The antibody Fv covered a surface of a bacterial DUF779 domain-containing protein made up of a β-strand, a neighbouring helix rich in hydrophobic side chains, and the loops around them. CDR-H3 paired with the strand through backbone hydrogen bonds, while the light chain lay against the helix. All structures and binding effects described here were computed, and none was measured.

Target sequence: MVETLSILKPGPIEEFPDLVYVLKHPGTGRYGCFCHDGVHGLACFSTEGGAFRFSEWIDLSGMQSLEMSFDEAREVAKGRPMPVVALMLLDSIREPKVHFVR

Starting design: VH: QVQLVESGGGVVRPGRSLRLSCAASGFTYSVGASNWVRQAPGKGLEWVAYIKSDGSEKYYRDSVKGRFTISRDDSKNTLYLQMNSLRTEDTAVYYCARRLFKEISGEIYIIAMEVWGLGTTVTVSS VL: DIVMTQSPLSLSVTPGEPASISCRSSQSLYYDVLGYMLDWYLQKPGHSPQLLIYLNSMRASGVPDRFSGSGSGTEYTLKISRVEAEDVGVYYCMQTYQFPYTFGQGTKLEIK

Co-folded model of the target and the binder:
Amino acid sequence: MVETLSILKPGPIEEFPDLVYVLKHPGTGRYGCFCHDGVHGLACFSTEGGAFRFSEWIDLSGMQSLEMSFDEAREVAKGRPMPVVALMLLDSIREPKVHFVR
Amino acid sequence: QVQLVESGGGVVRPGRSLRLSCAASGFTYSVGASNWVRQAPGKGLEWVAYIKSDGSEKYYRDSVKGRFTISRDDSKNTLYLQMNSLRTEDTAVYYCARRLFKEISGEIYIIAMEVWGLGTTVTVSS
Amino acid sequence: DIVMTQSPLSLSVTPGEPASISCRSSQSLYYDVLGYMLDWYLQKPGHSPQLLIYLNSMRASGVPDRFSGSGSGTEYTLKISRVEAEDVGVYYCMQTYQFPYTFGQGTKLEIK
């Protein structure tokens, strides 16, 4: 038995980095969120440059990148109102990495 | 259920001015970058001008620089294009296009949506 | 200025058959995080343009999944897996990588 399809086929090794950048509007306390394949998540990035590029594309005045640990970002995501259920790493917007927090 | 309606087009002689307006209704979205795009009769699409959501950056195609000014008035939810020193080459249907982002429970969601108006016709002829 | 070149400029397709439209840019449109900064639009006869695909491969809201975009470097393709009568019109690619934003020439799609 070489492999069972779902149990023995490991997915890609997808670890979040120890430090991430999230988007926050300091005046309103609002966070940037993303929806992919029906999943709503707190947007985060592995680099400040990536967060900046995404922020420029969405063009929301006053949004700033905020560096935090992965554990802090997970707690921020848990604290978002529904429908946010995940932390999303958007280093490639087409292929986000998802970490569920609920 | 978002609608954009342009107005202010018409027939004018070269050298005259027109102001185009693009009014939005039915919004529950945050409005991002906005653009004017034109289409001359029988021709393709041509980008004209861009304005950043906070109005801090504006860009124009070279052929309209110094003659056209894009602006926005967020209190009226309206985008403008002031067109001075009009030329026959400016004859086109003018569309406004606005990027929208949905807000849910006070958080900002990136739902790619771009809404175009119906267009307003500008004819510049002697 | 970035030149966008479409091919073919006209396309006649039997209903239910696939269609493919190419767009070439004079330089790479790659932008880290976002991917390729190229959009696809459809202008149906008598209507204003509507966004189909943004960032090369992301379908806009309400766009059927028979539409897909792909490509890399300077070569991009819009595919329609099964053409329907409502798909007739002129298709444009547009780059948003740098100002001035530029469109391709358009590709007219007709039903045979």
């Amino acid at each position: 038995m070489v492999e069972t399809l779902s149990i023995l086929k490991p997915g890609p090794i997808e670890e979040f980095p120890d430090l991430v950048y999230v988007l926050k509007h300091p005046g309103t306390g609002r966070y940037g969120c993303f929806c992919h394949d029906g999943v709503h998540g707190l947007a985060c990035f592995s680099t400040e440059g990536g967060a900046f590029r995404f922020s420029e594309w969405i063009d929301l005045s006053g949004m700033q990148s905020l560096e935090m640990s992965f554990d802090e970002a997970r707690e921020v995501a848990k604290g978002r109102p529904m429908p946010v259920v995940a932390l999303m790493l958007l280093d490639s917007i087409r292929e986000p990495k998802v970490h569920f927090v609920r | 259920q978002v609608q954009l309606v342009e107005s202010g087009g018409g027939v004018v002689r070269p050298g005259r001015s027109l102001r185009l307006s693009c009014a939005a209704s039915g919004f529950t979205y945050s409005v991002g970058a906005s653009n004017w795009v034109r289409q001359a009769p029988g021709k393709g699409l041509e980008w004209v001008a861009y304005i950043k959501s906070d109005g801090s950056e504006k860009y124009y195609r070279d052929s309209v620089k110094g003659r056209f000014t894009i602006s926005r008035d967020d209190s009226k939810n309206t985008l403008y294009l002031q067109m001075n020193s009009l030329r026959t080459e400016d004859t086109a249907v003018y569309y406004c296009a606005r990027r929208l982002f949905k807000e849910i429970s006070g958080e900002i969601y990136i739902i790619a949506m771009e809404v175009w108006g119906l267009g307003t016709t500008v004819t510049v002829s002697s | 200025d970035i030149v966008m070149t479409q091919s073919p400029l006209s396309l006649s397709v039997t209903p239910g058959e696939p269609a493919s439209i190419s767009c070439r840019s004079s330089q790479s449109l790659y932008y880290d995080v976002l991917g390729y900064m190229l959009d696809w639009y459809l202008q149906k006869p008598g209507h204003s343009p509507q966004l189909l695909i943004y960032l090369n491969s992301m379908r806009a809201s309400g766009v059927p999944d028979r539409f897909s975009g792909s490509g890399s470097g300077t070569e991009y393709t819009l595919k329609i897996s099964r053409v329907e009568a409502e798909d007739v019109g002129v298709y444009y690619c547009m780059q948003t990588y740098q100002f001035p934003y530029t469109f391709g020439q358009g590709t007219k799609l007709e039903i045979k």

Binder residues are marked HC (heavy chain) or LC (light chain), and unmarked residues belong to the target. Numbering runs sequentially along each chain. Each mutant was made from the best design so far and compared with it, and edits were carried forward only where stated.

The first mutant combined LC Leu55→Tyr and LC Ser57→Thr in CDR-L2, where the leucine lay against Trp57 and Ile93 and the serine grazed Arg94. Computed binding went down. The tyrosine kept both partners and hydrogen-bonded to Trp57, and the threonine leaned on Arg94, so the contacts did not explain the loss.

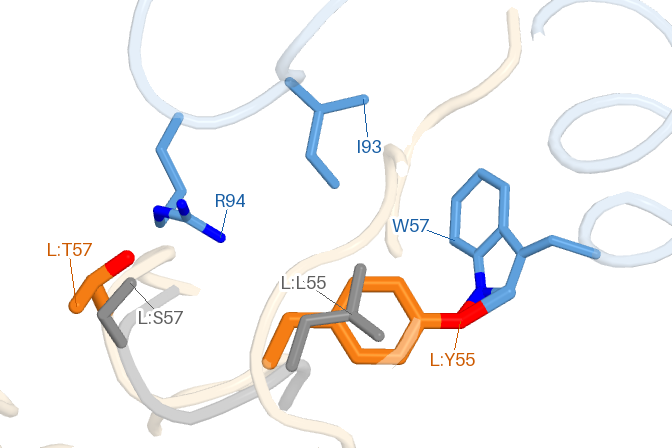
LC Leu55→Tyr and LC Ser57→Thr, with old side chains gray, new ones orange, and target residues Trp57, Ile93 and Arg94 blue. In every panel, a dashed line is a polar contact in that particular model; the description keeps to bonds found in a majority of the models.

Mutant 2 carried HC Tyr50→Asn, HC Gly106→Tyr and HC Ile110→Tyr. The original residues, respectively, brushed Asp59, made a backbone hydrogen bond to Arg30, and sat among Phe34, Phe54 and Ile58. Predicted binding was about the same. HC Tyr110 added Gly32 to its neighbours, but the Arg30 bond and the salt bridge from HC Lys52 to Asp59 disappeared. Gains and losses may have cancelled.

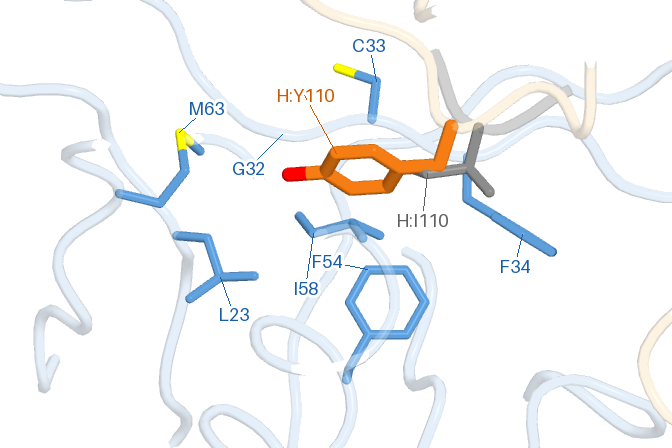
HC Ile110→Tyr with Gly32, Phe34, Phe54 and Ile58.

Next, HC Ile104→Gln replaced a residue resting on Pro83, and HC Ile110→Trp changed the one facing Phe34, Phe54 and Ile58. Computed binding hardly moved. The tryptophan reached Leu23 and Met63 but left Phe34, and the glutamine only skimmed Pro83. The hydrophobic pocket between strand and helix apparently had room for a large ring.

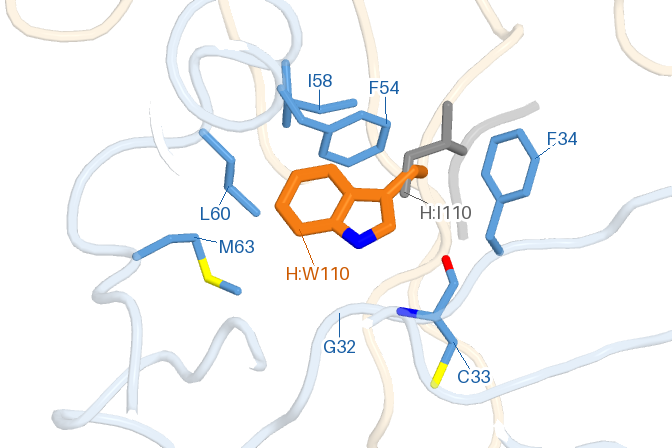
HC Ile110→Trp with Phe34, Phe54, Ile58 and Met63.

Mutant 4 made HC Ile111→Glu and HC Ala112→Gln, at CDR-H3 positions without lasting target contact, along with LC Asp32→Pro, which replaced a salt-bridge partner of Arg53. It was predicted to bind more tightly, and all three edits were carried forward. The glutamate met Phe34 and Cys35, the glutamine brushed Trp57, and the proline stayed against Arg53. HC Arg99 also settled onto Trp57 and Ile58, hydrogen-bonding to the Trp57 backbone. Broader CDR-H3 contact plausibly outweighed the lost salt bridge, though no edit was isolated.

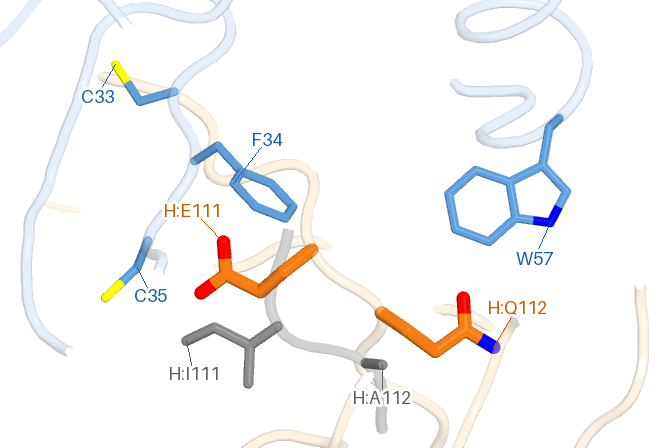
HC Ile111→Glu and HC Ala112→Gln with Phe34, Cys35 and Trp57.

HC Arg99→Leu came with HC Tyr109→Trp. The arginine had held Trp57 and Ile58, while the tyrosine lay along Cys33, Phe34 and Cys35 and hydrogen-bonded to His40. The prediction was for weaker binding. The leucine lost touch with the target, and the tryptophan shifted toward Pro83 and Val84 without the His40 bond. Either loss could have been responsible.

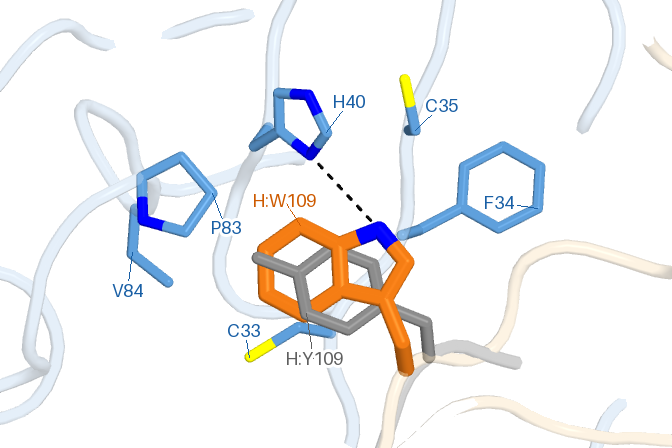
HC Tyr109→Trp with Cys33, His40, Pro83 and Val84.

Mutant 6 paired HC Ala33→Ser, at the fringe of Asp59, with HC Ile110→Leu, in the pocket lined by Phe34, Phe54 and Ile58. Computed binding went up, and both edits were kept. The serine remained peripheral, while the leucine fitted against Gly32 and Phe54 and retained the backbone pairing with Cys33. Its different branching may have suited the pocket, but a contribution from the serine could not be excluded.

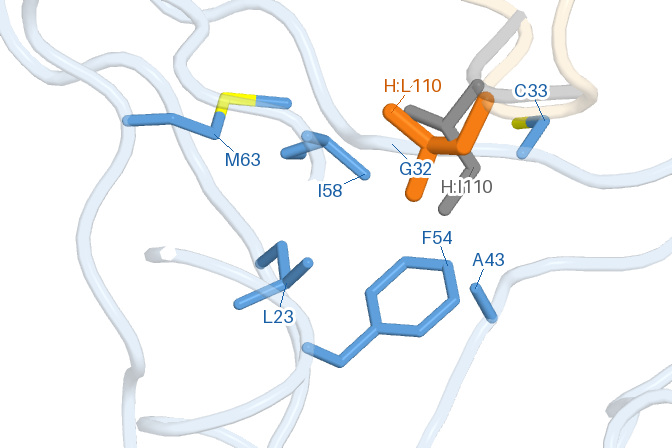
HC Ile110→Leu with Gly32, Cys33, Phe54 and Ile58.

HC Tyr109→Phe and LC Leu55→Val then changed the hydrogen-bond partner of His40 and the residue spanning Trp57 and Ile93. This mutant was predicted to bind more weakly. Phenylalanine still touched His40 but had no hydroxyl to bond with it, and the shorter valine no longer reached Ile93. Both losses may have mattered.

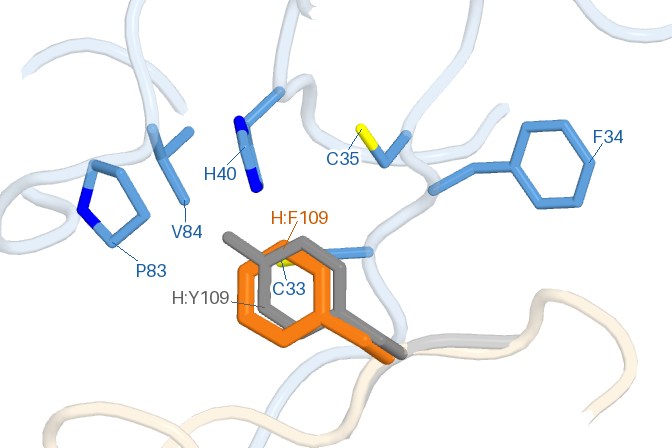
HC Tyr109→Phe with Cys33, Phe34, His40 and Pro83.

Mutant 8 joined the reversion HC Glu111→Ile to LC Ser57→Asp. The glutamate had been hydrogen-bonded to the Cys35 backbone, and the serine to Arg94. Computed binding went down sharply. Isoleucine kept contact with Phe34 and Cys35 without the hydrogen bond, the aspartate formed a salt bridge with Arg94, and the light chain lost some packing against Phe54 and Ile93. The new charge pair seemingly could not offset these losses.

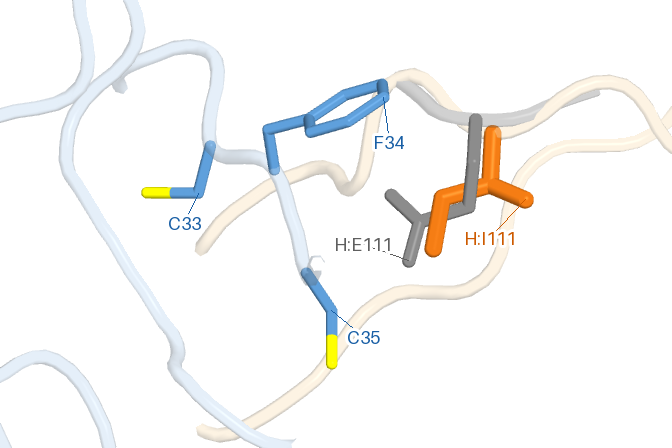
HC Glu111→Ile with Cys33, Phe34 and Cys35.

The single edit LC Tyr31→Arg replaced a CDR-L1 ring lying against Arg53. Predicted binding was essentially unchanged. The arginine found no stable partner on the target, which suggested that the ring's contact had contributed little.

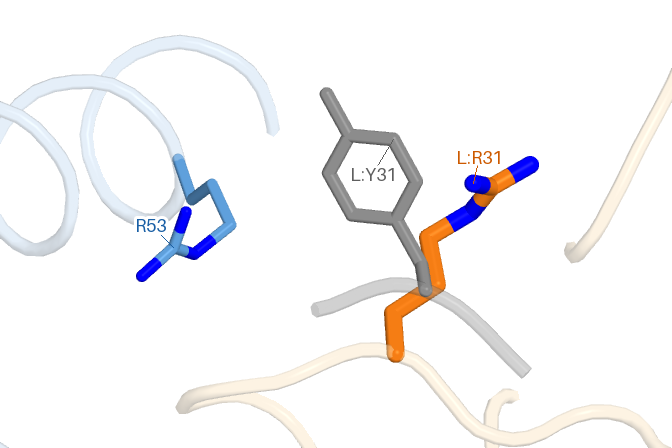
LC Tyr31→Arg with Arg53.

Mutant 10 combined HC Asp54→Leu, at a glancing contact with Ser61, and HC Ile108→Val, at a residue nestled against Arg30 and Leu60. Modelled binding weakened. The leucine moved closer to Ser61, and the valine kept both neighbours and the backbone pairing with Tyr31 and Cys33. The contacts offered no clear cause.

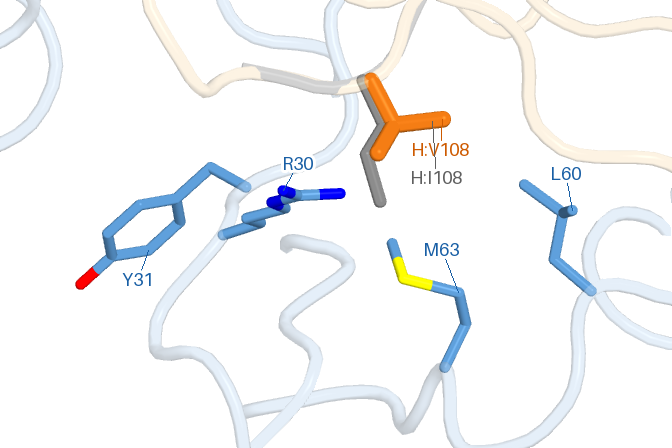
HC Ile108→Val with Arg30, Tyr31, Leu60 and Met63.

HC Tyr109→Arg and HC Glu111→Pro replaced the residues that covered Phe34 and Cys35 and bonded to His40 and the Cys35 backbone. The mutant was predicted to bind much more weakly. Both new residues made only faint contact. Arginine probably could not match the ring's fit, and proline may also have strained the loop where it followed the strand.

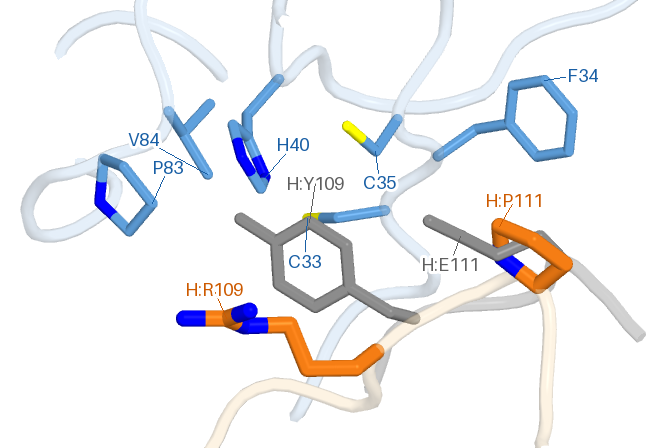
HC Tyr109→Arg and HC Glu111→Pro with Cys33, Phe34, Cys35 and His40.

In mutant 12, HC Glu103→Leu replaced the salt-bridge partner of Arg30. Computed binding stayed about level. The leucine lay against Arg30 instead, so nonpolar contact seemed able to stand in for the charge pair.

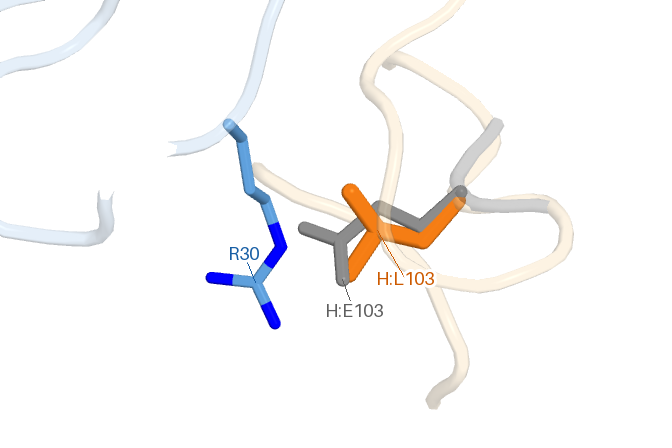
HC Glu103→Leu with Arg30.

Mutant 13 carried HC Phe101→Pro, HC Ser105→Gly and LC Tyr54→Asp. The phenylalanine had covered Ile58 and Leu60, the serine had touched Pro81 and bonded to the Met82 backbone, and the framework tyrosine had rested on Trp57. Predicted binding fell steeply. The proline kept only Leu60, the glycine and aspartate scarcely reached their partners, and HC Arg99 let go of Trp57. Uncovering so much hydrophobic surface was a likely cause.

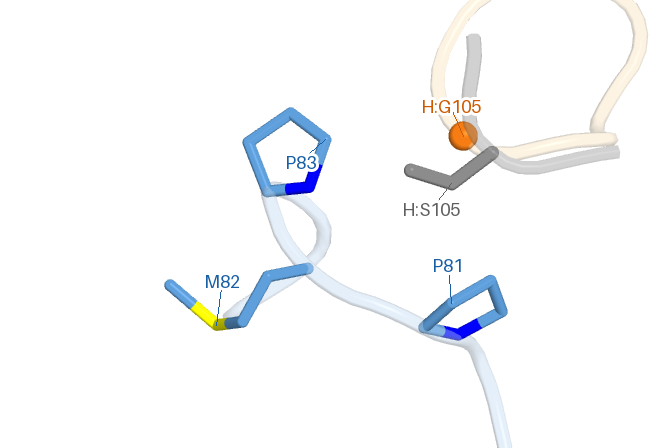
HC Ser105→Gly with Pro81, Met82 and Pro83.

HC Ser30→Ile, made alone, changed a CDR-H1 residue that only brushed Leu60. The mutant was predicted to bind more tightly and became the best design so far. Isoleucine sat against Leu60, probably giving that loop residue a hydrophobic partner that the small, polar serine could not provide.

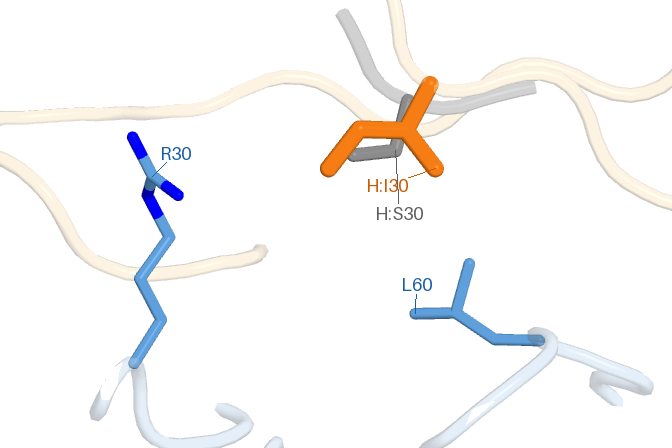
HC Ser30→Ile with Arg30 and Leu60.

Mutant 15 made LC Leu55→Tyr by itself, at the contact with Trp57 and Ile93. Computed binding went down. The tyrosine hydrogen-bonded to Trp57 and, through its backbone, to Arg94, but HC Arg99 lost its packing against Trp57 and Ile58, and HC Gln112 against Trp57. The larger ring may have fitted poorly here, although those heavy-chain losses had not appeared in the first mutant and could not explain both results.

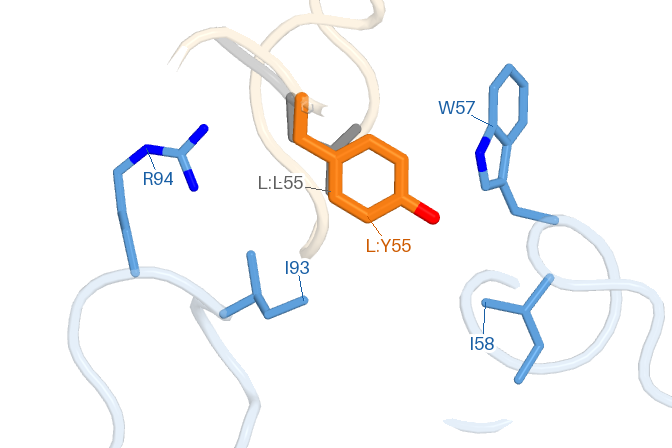
LC Leu55→Tyr with Trp57, Ile58, Ile93 and Arg94.

HC Glu103→Ile and HC Tyr109→Arg changed the partners of Arg30 and His40, respectively. Weaker binding was predicted. The isoleucine leaned on Arg30, while the arginine only skimmed Cys33, Cys35 and His40. Since leucine had been tolerated at HC 103, losing the tyrosine was the likelier cause.

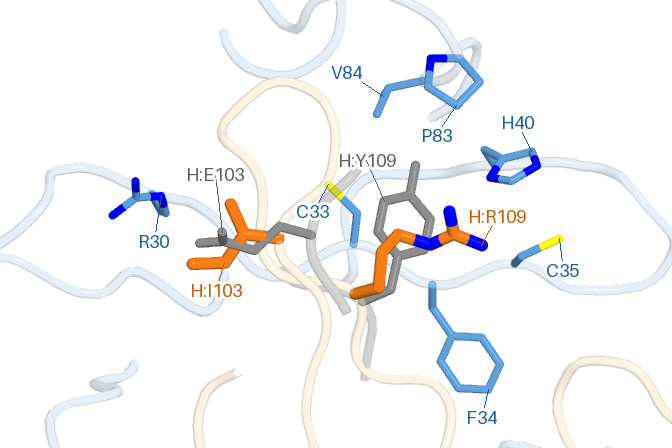
HC Tyr109→Arg and HC Glu103→Ile with Arg30, Cys33, Cys35 and His40.

Mutant 17 combined HC Ser53→Thr, HC Phe101→Trp and HC Glu103→Asp. The CDR-H2 serine had hydrogen-bonded to Asp59 and the Ser61 backbone, the phenylalanine had covered Ile58 and Leu60, and the glutamate had paired with Arg30. Computed binding went down a long way. Most contacts survived, apart from the Ser61 bond and the contact of HC Arg99 with Ile58. Crowding was possible, but the contacts did not account for so large a drop.

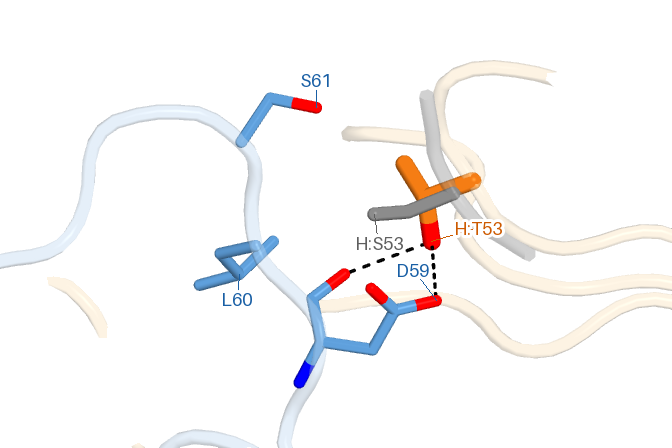
HC Ser53→Thr with Asp59, Leu60 and Ser61.

The best design overall was mutant 14, which carried HC Ser30→Ile, HC Ala33→Ser, HC Ile110→Leu, HC Ile111→Glu, HC Ala112→Gln and LC Asp32→Pro. It was predicted to bind far more tightly than the starting design, and its interface was modelled with confidence.

Final design: VH: QVQLVESGGGVVRPGRSLRLSCAASGFTYIVGSSNWVRQAPGKGLEWVAYIKSDGSEKYYRDSVKGRFTISRDDSKNTLYLQMNSLRTEDTAVYYCARRLFKEISGEIYLEQMEVWGLGTTVTVSS VL: DIVMTQSPLSLSVTPGEPASISCRSSQSLYYPVLGYMLDWYLQKPGHSPQLLIYLNSMRASGVPDRFSGSGSGTEYTLKISRVEAEDVGVYYCMQTYQFPYTFGQGTKLEIK

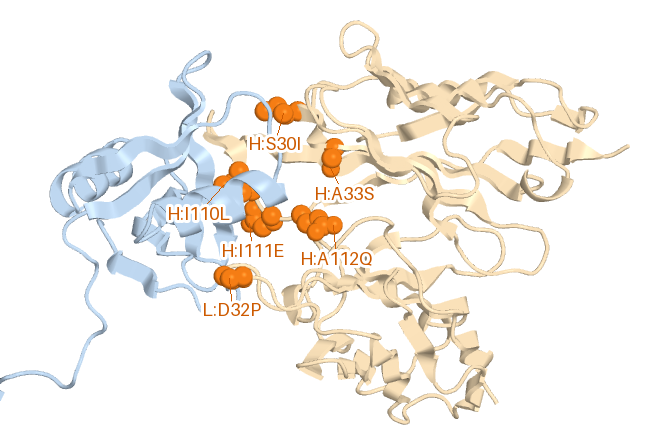
The whole final complex, with the target pale blue, the binder pale orange, and side chains that differ from the start as orange spheres.

The predictions favored a CDR-H3 whose backbone paired with Tyr31 and Cys33 through HC 108 and HC 110. Along that stretch they favored isoleucine at HC 108, a tyrosine at HC 109 able to bond to His40, a hydrophobic residue such as leucine at HC 110, and a glutamate at HC 111 reaching the Cys35 backbone. Around Trp57, Ile58 and Leu60, they favored close cover from HC Ile30, HC Arg99, HC Phe101, LC Tyr54 and LC Leu55, with the small HC Ser53 bonding to Asp59 and Ser61. HC 103 and LC 31 each tolerated a change of chemistry. The predictions argued against tyrosine at LC 55 and, on the evidence of combined edits, against replacing HC Tyr109 or HC Glu111 or stripping aromatic cover from the helix.